Engineer: The target is an archaeal RelE/StbE family mRNA interferase toxin: MSFKILLHPKAKEFLEKVDNESKRRFKNKIKELTHHPNKGKRLKYSNFWSLRVGDYRVIYEIDEEKKRVIILFIGHRKSVYDDFSKLF

The starting binder is an antibody Fv: VH: QVQLVQSGAEVKKPGASVKVSCRASGYTSGSYDISWVRQAPGQGLEWMGWIGDLLDLTDYSQKLQGRVTMTTDTSTNTVYMELRTLQSDDTAVYYCARLELFSFERGSKGEKDVWGQGTTVTVSS VL: DVVMTQSPLSLPVTLGQPASISCRSSQSLLSSFGINDLNWFQQGPGQSPRRLIYKASERDSGVPDRFSGSGSGTDFTLKISRVEAEDVGVYYCMQTLELPLTFGGGTKVEIK

Predicted complex (target, then binder):
Amino acid sequence: MSFKILLHPKAKEFLEKVDNESKRRFKNKIKELTHHPNKGKRLKYSNFWSLRVGDYRVIYEIDEEKKRVIILFIGHRKSVYDDFSKLF
Amino acid sequence: QVQLVQSGAEVKKPGASVKVSCRASGYTSGSYDISWVRQAPGQGLEWMGWIGDLLDLTDYSQKLQGRVTMTTDTSTNTVYMELRTLQSDDTAVYYCARLELFSFERGSKGEKDVWGQGTTVTVSS
Amino acid sequence: DVVMTQSPLSLPVTLGQPASISCRSSQSLLSSFGINDLNWFQQGPGQSPRRLIYKASERDSGVPDRFSGSGSGTDFTLKISRVEAEDVGVYYCMQTLELPLTFGGGTKVEIK
């Protein structure tokens, strides 16, 4: 069973700004969630997940019922969780 | 500013296929997500599916699964929608549109929708 | 799929008078972010649709303030405080909470 991948505008903006080599790395890692949505680490006390891509983190949500993964935010590991929390 | 310009009207017989183009201009980046929406004469709007070029993913409405294919040509910033095995009830105006899929945060301004001018497809015997 | 039901289907209105259009969804449109994923579109005669309202109550840029959206969960309303001749057309609600995107059946606003 494969999951549909949806990109939040903030995640899309990030991916548009990185160089082509980095963009390929992110795209390849994110596409792994199509068949392995639980590959990342579940964040404590939340329904959000974090996928590691080098020094960066991809924050996402899994909807098992609708079979979709929503990529919410991408940022550097040192600031990504603080920056993400400011969106909500 | 973003514009979506569609190919011209088509007249088809039952069983044929149609391929409608939607050319995007005014983007400053190479990324775009396009929905296709159709409207039969005197009827409401029906979402057909969407294509996003950043991850090369498509999603089609269940009703049209197996008959529709959406593709991109990044060299011309053009999206194509092909509908196969046409029947008379496929007669409609077909729109391409950039539609916001989710509202993810409070207080943020959503991106403005952009619609093509529509392409009339008539299926008659 | 989320079913969107609009009423009325036809709404004849006198110029300068208010109009009110109802939209009901088969399930709550309140997202996990606490936002109602409900949009309102206007389609003038022979024209492509355009969005008027997003997030149930936020006006798009360039939309006159006589248009207002309200509601939450499953019940939503579009109001036009004083109908003008340019407001003639068909109005659709659309949910963006989940795929497939679904529209209401439309409300035709006409001047009587």
């Amino acid at each position: 069973m494969s999951f549909k991948i949806l990109l939040h505008p903030k995640a899309k903006e990030f991916l548009e700004k990185v160089d082509n080599e980095s963009k390929r790395r992110f795209k390849n890692k994110i596409k792994e969630l199509t068949h392995h949505p639980n590959k990342g680490k579940r964040l404590k006390y939340s329904n959000f997940w974090s996928l590691r891509v080098g020094d960066y983190r991809v924050i996402y949500e899994i909807d098992e019922e609708k079979k979709r993964v929503i990529i919410l935010f991408i940022g550097h590991r040192k600031s990504v969780y603080d920056d993400f929390s400011k969106l909500f | 500013q973003v514009q979506l310009v569609q190919s011209g009207a088509e007249v088809k017989k039952p069983g044929a296929s149609v391929k409608v183009s939607c050319r995007a201009s005014g983007y400053t980046s190479g990324s775009y997500d396009i929905s296709w929406v159709r409207q039969a004469p005197g009827q409401g709007l029906e979402w057909m599916g969407w294509i996003g070029d950043l991850l090369d993913l498509t999603d089609y409405s269940q009703k049209l699964q197996g008959r529709v294919t959406m593709t991109t040509d990044t060299s011309t910033n053009t999206v194509y929608m092909e509908l196969r095995t046409l029947q008379s009830d496929d007669t409609a105006v077909y729109y391409c549109a950039r539609l916001e899929l989710f509202s993810f945060e409070r207080g943020s301004k959503g991106e403005k929708d952009v619609w093509g001018q529509g392409t009339t497809v008539t299926v008659s015997s | 799929d989320v079913v969107m039901t609009q009423s009325p289907l036809s709404l004849p209105v006198t110029l300068g008078q208010p109009a009110s259009i109802s939209c009901r969804s088969s399930q709550s449109l309140l997202s996990s972010f606490g936002i109602n994923d409900l949009n309102w579109f206007q389609q003038g005669p022979g024209q492509s649709p355009r969005r008027l309202i997003y997030k149930a109550s936020e006006r798009d840029s360039g939309v006159p303030d006589r248009f207002s959206g309200s509601g939450s969960g499953t019940d939503f309303t579009l109001k036009i405080s004083r109908v003008e001749a340019e407001d003639v057309g068909v109005y659709y609600c659309m949910q963006t909470l989940e795929l497939p995107l679904t529209f209401g059946g439309g409300t035709k606003v006409e001047i009587k």

Where does it sit?

Analyst: Structures and binding changes alike come from a model's assessment of each variant's interface, not from measurement. Numbering is sequential along each chain, with H: and L: marking the binder's heavy and light chains and no prefix on target residues. CDR-H2 meets a hydrophobic patch formed by I5, L7, L15 and I30, bordered by lysines. CDR-H3 lies over L6, H8, P9 and I70, while the light chain reaches E61, K66, R68 and L72.

Engineer: The first round is L to V at position H:55, in CDR-H2. The leucine rests against I5, L7, K27 and I30, with a backbone hydrogen bond to K31. What happens?

Analyst: This is predicted to be very harmful, and no reliable pose emerges. Valine is shorter and branches nearer the backbone, so it probably cannot fill the same space. The starting design remains the baseline.

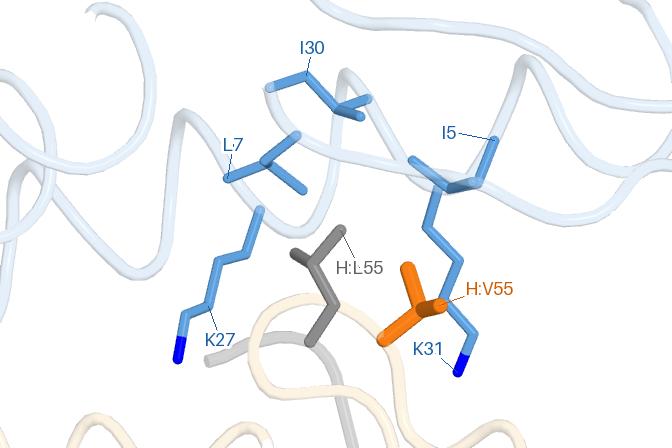
L to V at position H:55 near I5, L7, K27 and I30, with the old side chain gray, the new one orange and target residues blue. Throughout, dashed lines are the polar contacts of just the one model drawn; the discussion ignores those that don't recur across predictions.

Engineer: And L to F at position H:55, replacing the same contacts?

Analyst: Again the substitution is predicted to be very harmful, leaving the binder's placement uncertain. Phenylalanine is hydrophobic too, which suggests that shape matters and a rigid, flat ring suits this patch poorly.

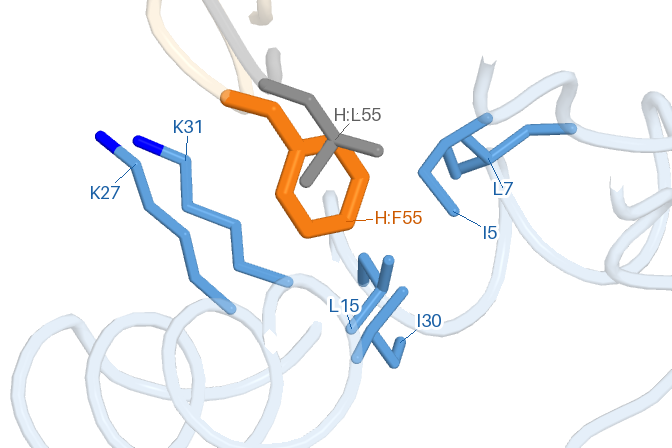
L to F at position H:55, shown with I5, L7, L15, K27 and I30.

Engineer: What about D to S at position H:59 with L to G at position L:99? The CDR-H2 aspartate forms a salt bridge with K4, and the CDR-L3 leucine grazes L6 and R68.

Analyst: The pair is predicted to be harmful and is dropped. There is no trustworthy pose to inspect. Serine gives up the charge that complements K4, and glycine may loosen its loop, so either could be responsible.

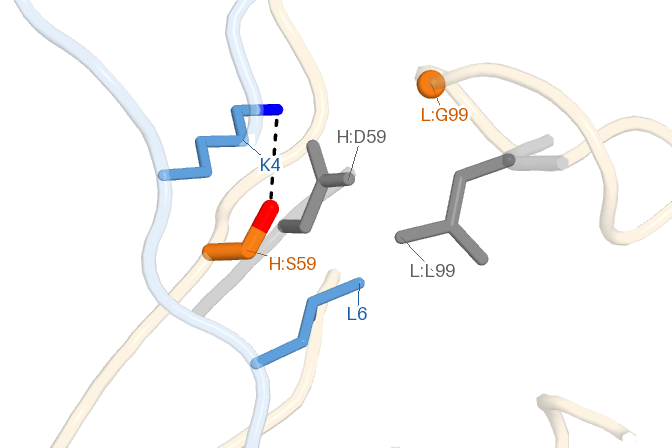
D to S at position H:59 and L to G at position L:99, with K4 and L6.

Engineer: Next is L to Y at position H:55, on the hydrophobic patch, with E to F at position L:98, where the CDR-L3 glutamate makes a salt bridge with K66.

Analyst: Together they are predicted to be very harmful, with no dependable pose. Tyrosine may share phenylalanine's shape problem, but the partner for K66 also disappears, and the effects cannot be separated. The baseline stands.

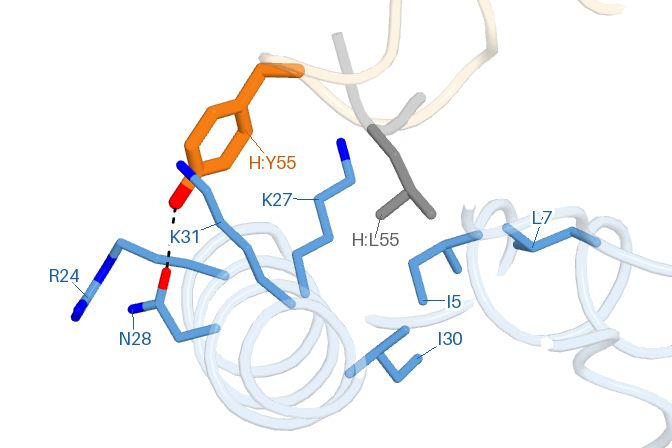
L to Y at position H:55, among target residues including I5, L7, K27 and I30.

Engineer: Take Y to L at position H:32 with L to D at position L:97. The CDR-H1 tyrosine has no persistent target contact, and the CDR-L3 leucine hydrogen-bonds to R68 through its backbone.

Analyst: This combination is predicted to be helpful and becomes the baseline. L:D97 keeps the backbone bond and adds a salt bridge with K66, while H:L32 stays off the target. Elsewhere, H:D56 gains a backbone hydrogen bond to K31, and L:L99 settles against K4. An acid plausibly suits this basic corner, though neither substitution is tested alone.

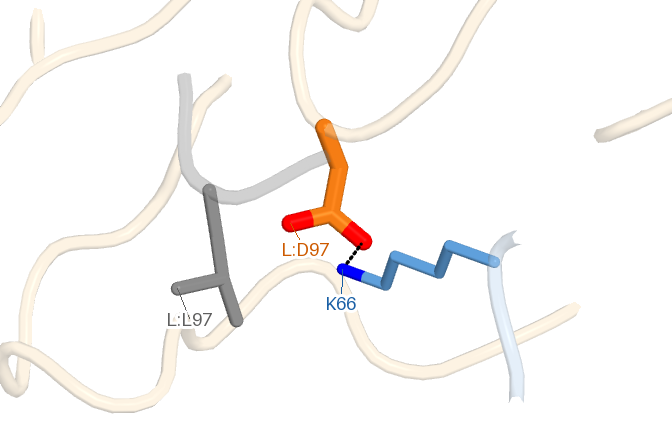
L to D at position L:97, beside K66.

Engineer: How about D to Q at position L:37? That CDR-L1 aspartate makes no lasting contact with the target.

Analyst: It is predicted to be helpful, so it joins the baseline. The glutamine makes no lasting contact either. However, H:L101 takes over from H:F102 against L6, L:S32 regains a starting hydrogen bond to E61, and L:F33 leans on L72. The effect is presumably indirect, perhaps through how the neighboring loops settle once the charge is gone.

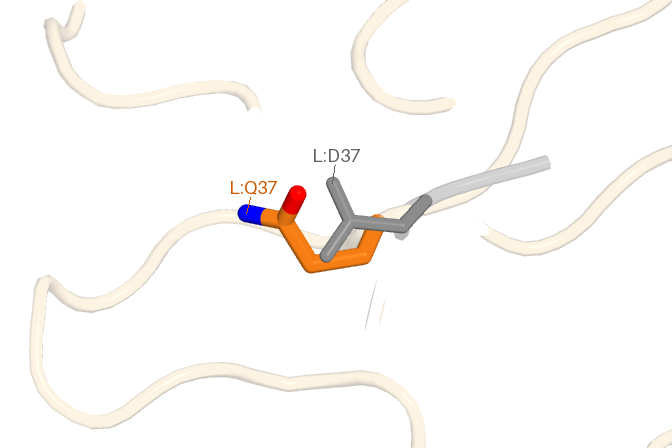
D to Q at position L:37, with no target residue close enough to be drawn.

Engineer: Then L to V at position H:101, the CDR-H3 residue now lying against L6?

Analyst: The shorter side chain is predicted to be harmful, so leucine stays. Valine only brushes L6, H:F102 leaves I70, and the hydrogen bonds from L:S32 to E61 and L:L99 to K4 disappear. H:R106 finds L87 and F88, apparently without compensating. Leucine's reach seems to help seat this loop.

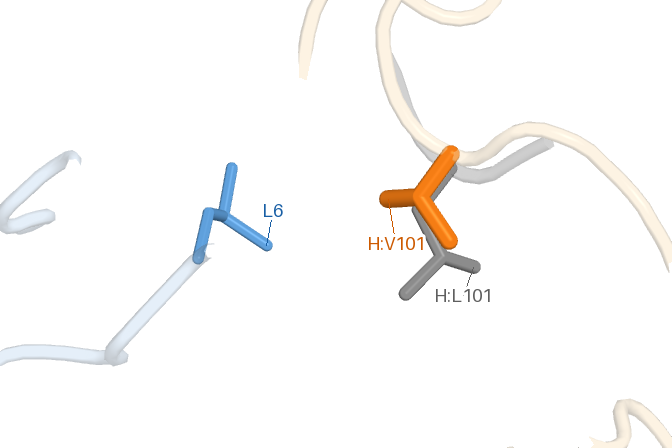
L to V at position H:101, next to L6.

Engineer: This round combines L to R at position H:54 and L to T at position H:55. In the baseline, H:L54 touches K12, L15, E16 and K23, while H:L55 touches L7, L15, K27 and I30.

Analyst: They are predicted to be very harmful and are not kept. Arginine still meets E16 but puts positive charge near K23, and threonine only skims L7, L15 and K27. The hydrogen bonds to E16 and E61 vanish too. Repulsion and lost hydrophobic packing may both contribute.

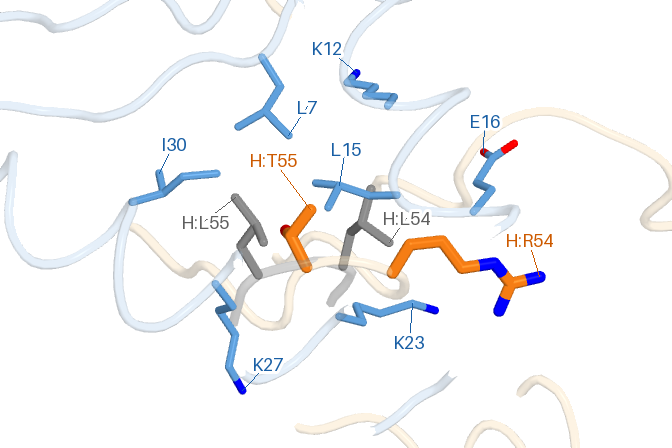
L to R at position H:54 and L to T at position H:55, with target residues including L7, L15, E16 and K23.

Engineer: What of F to Q at position H:102 with L to Q at position L:99? The phenylalanine covers R68 and I70, and the leucine lies against K4 and makes a backbone hydrogen bond to it.

Analyst: That pair is predicted to be harmless, about level with the baseline, which is retained. H:Q102 makes only glancing contact with L6, R68 and I70, as L:Q99 does with K4 and L6. The thinner contacts do not explain the unchanged outcome, but neither original side chain seems essential.

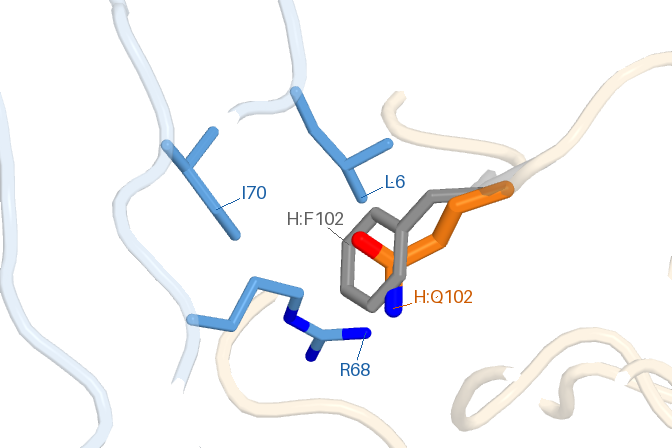
F to Q at position H:102, with L6, R68 and I70.

Engineer: Consider S to D at position H:31 with F to D at position H:102. The CDR-H1 serine hydrogen-bonds to E16, and the phenylalanine again starts on R68 and I70.

Analyst: These are predicted to be very harmful, yield no credible pose and are discarded. One aspartate could repel E16, and the other could be costly to bury beside I70. Which matters more is unresolved.

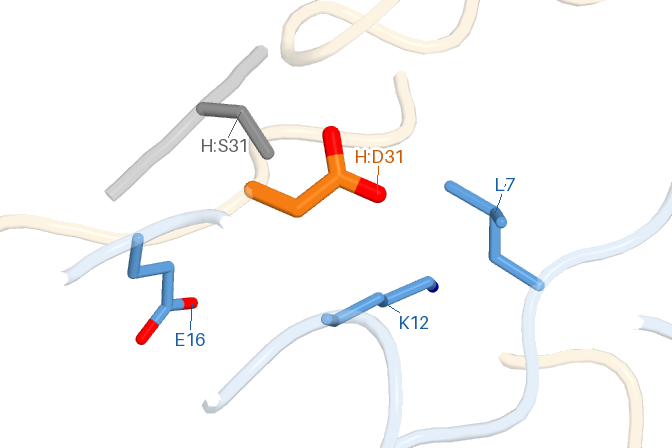
S to D at position H:31, near L7, K12 and E16.

Engineer: And Y to H at position H:27, a CDR-H1 residue without regular target contact?

Analyst: The swap is predicted to be harmless but brings no gain, so the baseline holds. Histidine also stays clear of the target, which probably explains the tolerance. The backbone bond from H:L55 to K31 drops out at no evident cost.

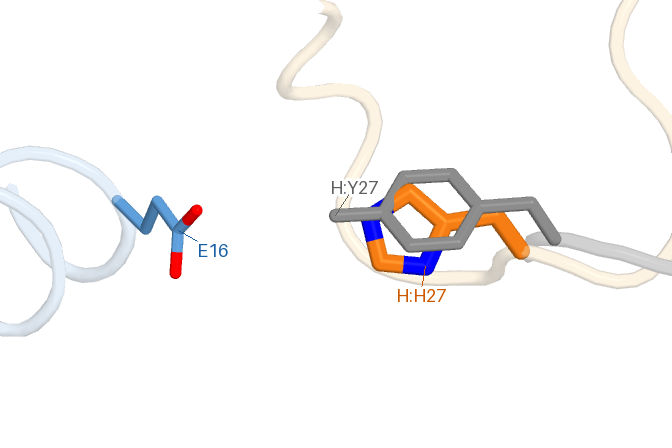
Y to H at position H:27, shown with E16.

Engineer: Now L to P at position H:55 with D to K at position H:56. The leucine occupies the hydrophobic patch, the aspartate forms a salt bridge with K27, and both backbones hydrogen-bond to K31.

Analyst: This round is predicted to be very harmful, and no pose is convincing. Proline may distort the loop, while lysine would face K27 and K31 with like charge. Either could suffice, and neither is carried forward.

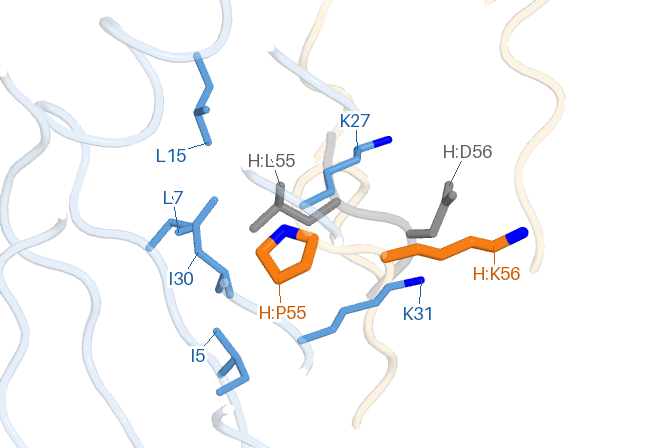
L to P at position H:55 and D to K at position H:56, with target residues including L7, K27, I30 and K31.

Engineer: What does P to Y at position L:100 do? The CDR-L3 proline only just reaches K4.

Analyst: Tyrosine here is predicted to be harmful, so proline stays. The new ring lies against K4 and its residue hydrogen-bonds to it, but H:F102 shifts from I70 to L6, H:L101 loses L6, and L:S32 loses E61. The local gain seems to come at the expense of the surrounding fit.

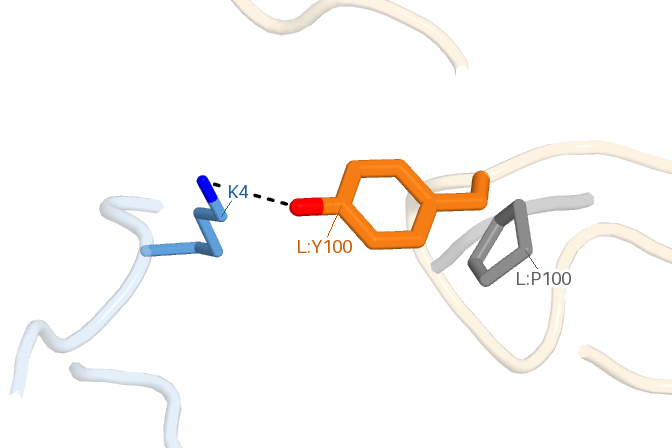
P to Y at position L:100, beside K4.

Engineer: Within CDR-H3, there is F to P at position H:102 with E to R at position H:105. The phenylalanine contacts R68 and I70, and the glutamate hydrogen-bonds to H8.

Analyst: The combination is predicted to be harmful and is set aside. Proline touches L6, and arginine meets H8 and L72 and forms a salt bridge with E61. H:W50 and H:L57 gain contacts, but H:F104 comes off H8 and P9, and L:S32 loses E61. The loop's rearrangement may outweigh the gains, and either substitution could drive it.

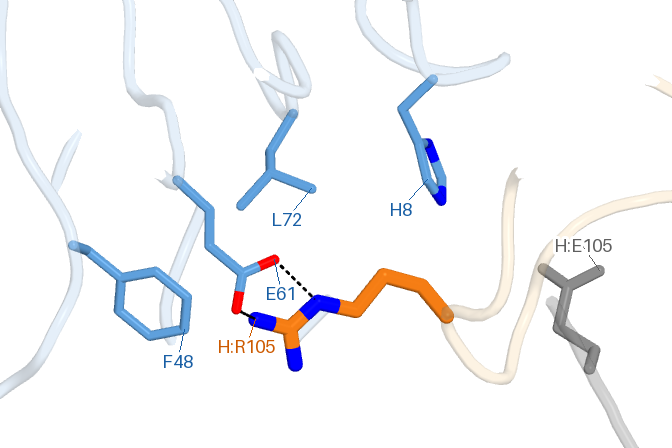
E to R at position H:105, with the old binder laid onto the new pose and H8, F48, E61 and L72 drawn.

Engineer: How do L to I at position H:54 and L to P at position H:101 fare? The first leucine spans K12, L15, E16 and K23, and the second sits on L6.

Analyst: Jointly they are predicted to be very harmful, so both leucines remain. Isoleucine keeps only L15 and E16, and proline has no stable target contact. H:F102 moves from I70 to L6, and the light chain loses contacts with E61 and K66. Weakening both heavy-chain loops at once is a plausible cause.

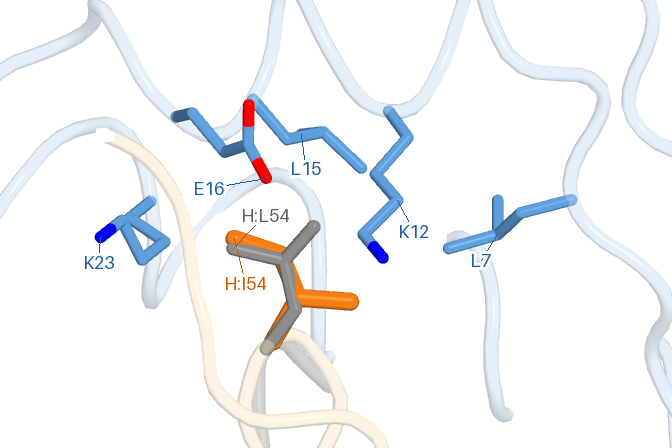
L to I at position H:54, with L7, K12, L15, E16 and K23.

Engineer: Suppose L to F at position H:55 accompanies P to L at position L:100. The leucine contacts L7, L15, K27 and I30, and the proline grazes K4.

Analyst: This too is predicted to be very harmful, leaving the baseline unchanged. The ring reaches L7, K27 and I30 but not L15, while L:L100 is off the target. Despite some gains elsewhere, H:L54 loses K12 and E16, and H:D56 loses its backbone bond to K31. Phenylalanine may displace its neighbors, consistent with its result alone, though the proline's loss could contribute.

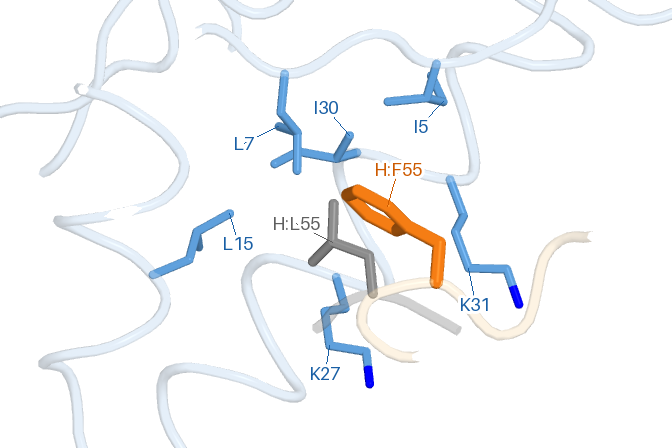
L to F at position H:55, with I5, L7, L15, K27, I30 and K31.

Engineer: And D to T at position H:53, in CDR-H2, where the aspartate has no consistent target contact?

Analyst: Threonine is predicted to be harmless, with no advantage over the baseline. It does not engage the target either. The bond from L:S32 to E61 disappears again, so its loss alone probably does not explain the earlier setbacks.

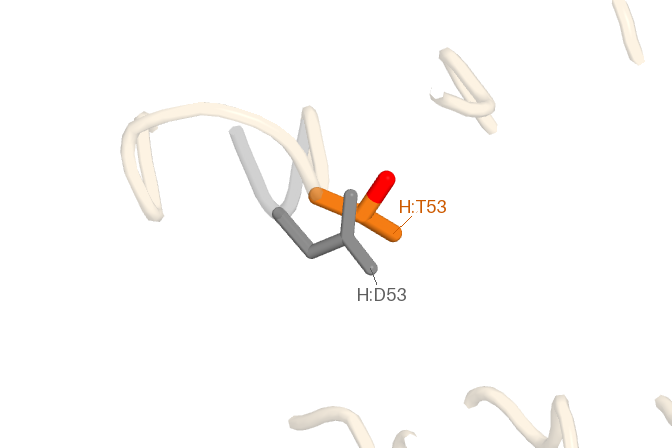
D to T at position H:53, with no target residue near enough to be drawn.

Engineer: Which design is best overall?

Analyst: The baseline from round six, with Y to L at position H:32, L to D at position L:97 and D to Q at position L:37. Its interface is confidently modelled and is predicted to be far better than the start, though real binding is unknown. Its sequence is: VH: QVQLVQSGAEVKKPGASVKVSCRASGYTSGSLDISWVRQAPGQGLEWMGWIGDLLDLTDYSQKLQGRVTMTTDTSTNTVYMELRTLQSDDTAVYYCARLELFSFERGSKGEKDVWGQGTTVTVSS VL: DVVMTQSPLSLPVTLGQPASISCRSSQSLLSSFGINQLNWFQQGPGQSPRRLIYKASERDSGVPDRFSGSGSGTDFTLKISRVEAEDVGVYYCMQTDELPLTFGGGTKVEIK

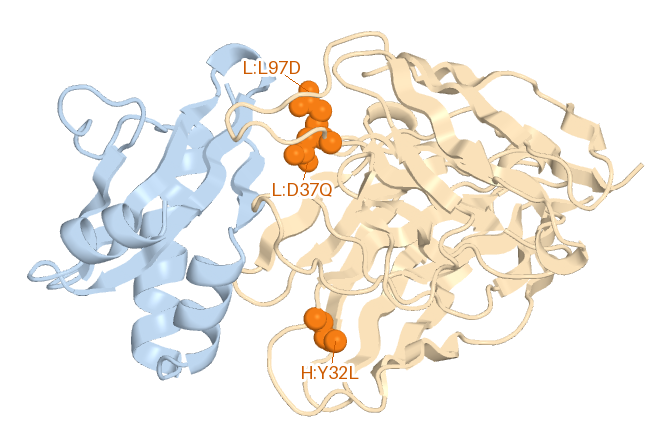
The final complex, with the target pale blue, the binder pale orange and side chains that differ from the start as orange spheres.

Engineer: What does this target want from a binder?

Analyst: Above all, the predictions favor leucine at H:55, against L7, L15 and I30, where smaller and aromatic replacements both fare badly. They also favor leucine at H:101 on L6 and, on evidence from paired substitutions only, at H:54. H:F104 covers H8, P9 and I70 but is never varied, while H:102 appears to tolerate glutamine.

Around that core, the favored design meets lysines with acids: H:D33 for K12, H:D56 for K27, H:D59 for K4 and L:D97 for K66, although none is tested in isolation. Away from the target, glutamine is preferred to aspartate at L:37. The predictions argue against tyrosine at L:100 and, less cleanly, against like charges facing E16, K23 or K27 and new prolines in the contacting heavy-chain loops. An added contact is no guarantee of improvement when the neighboring packing shifts with it.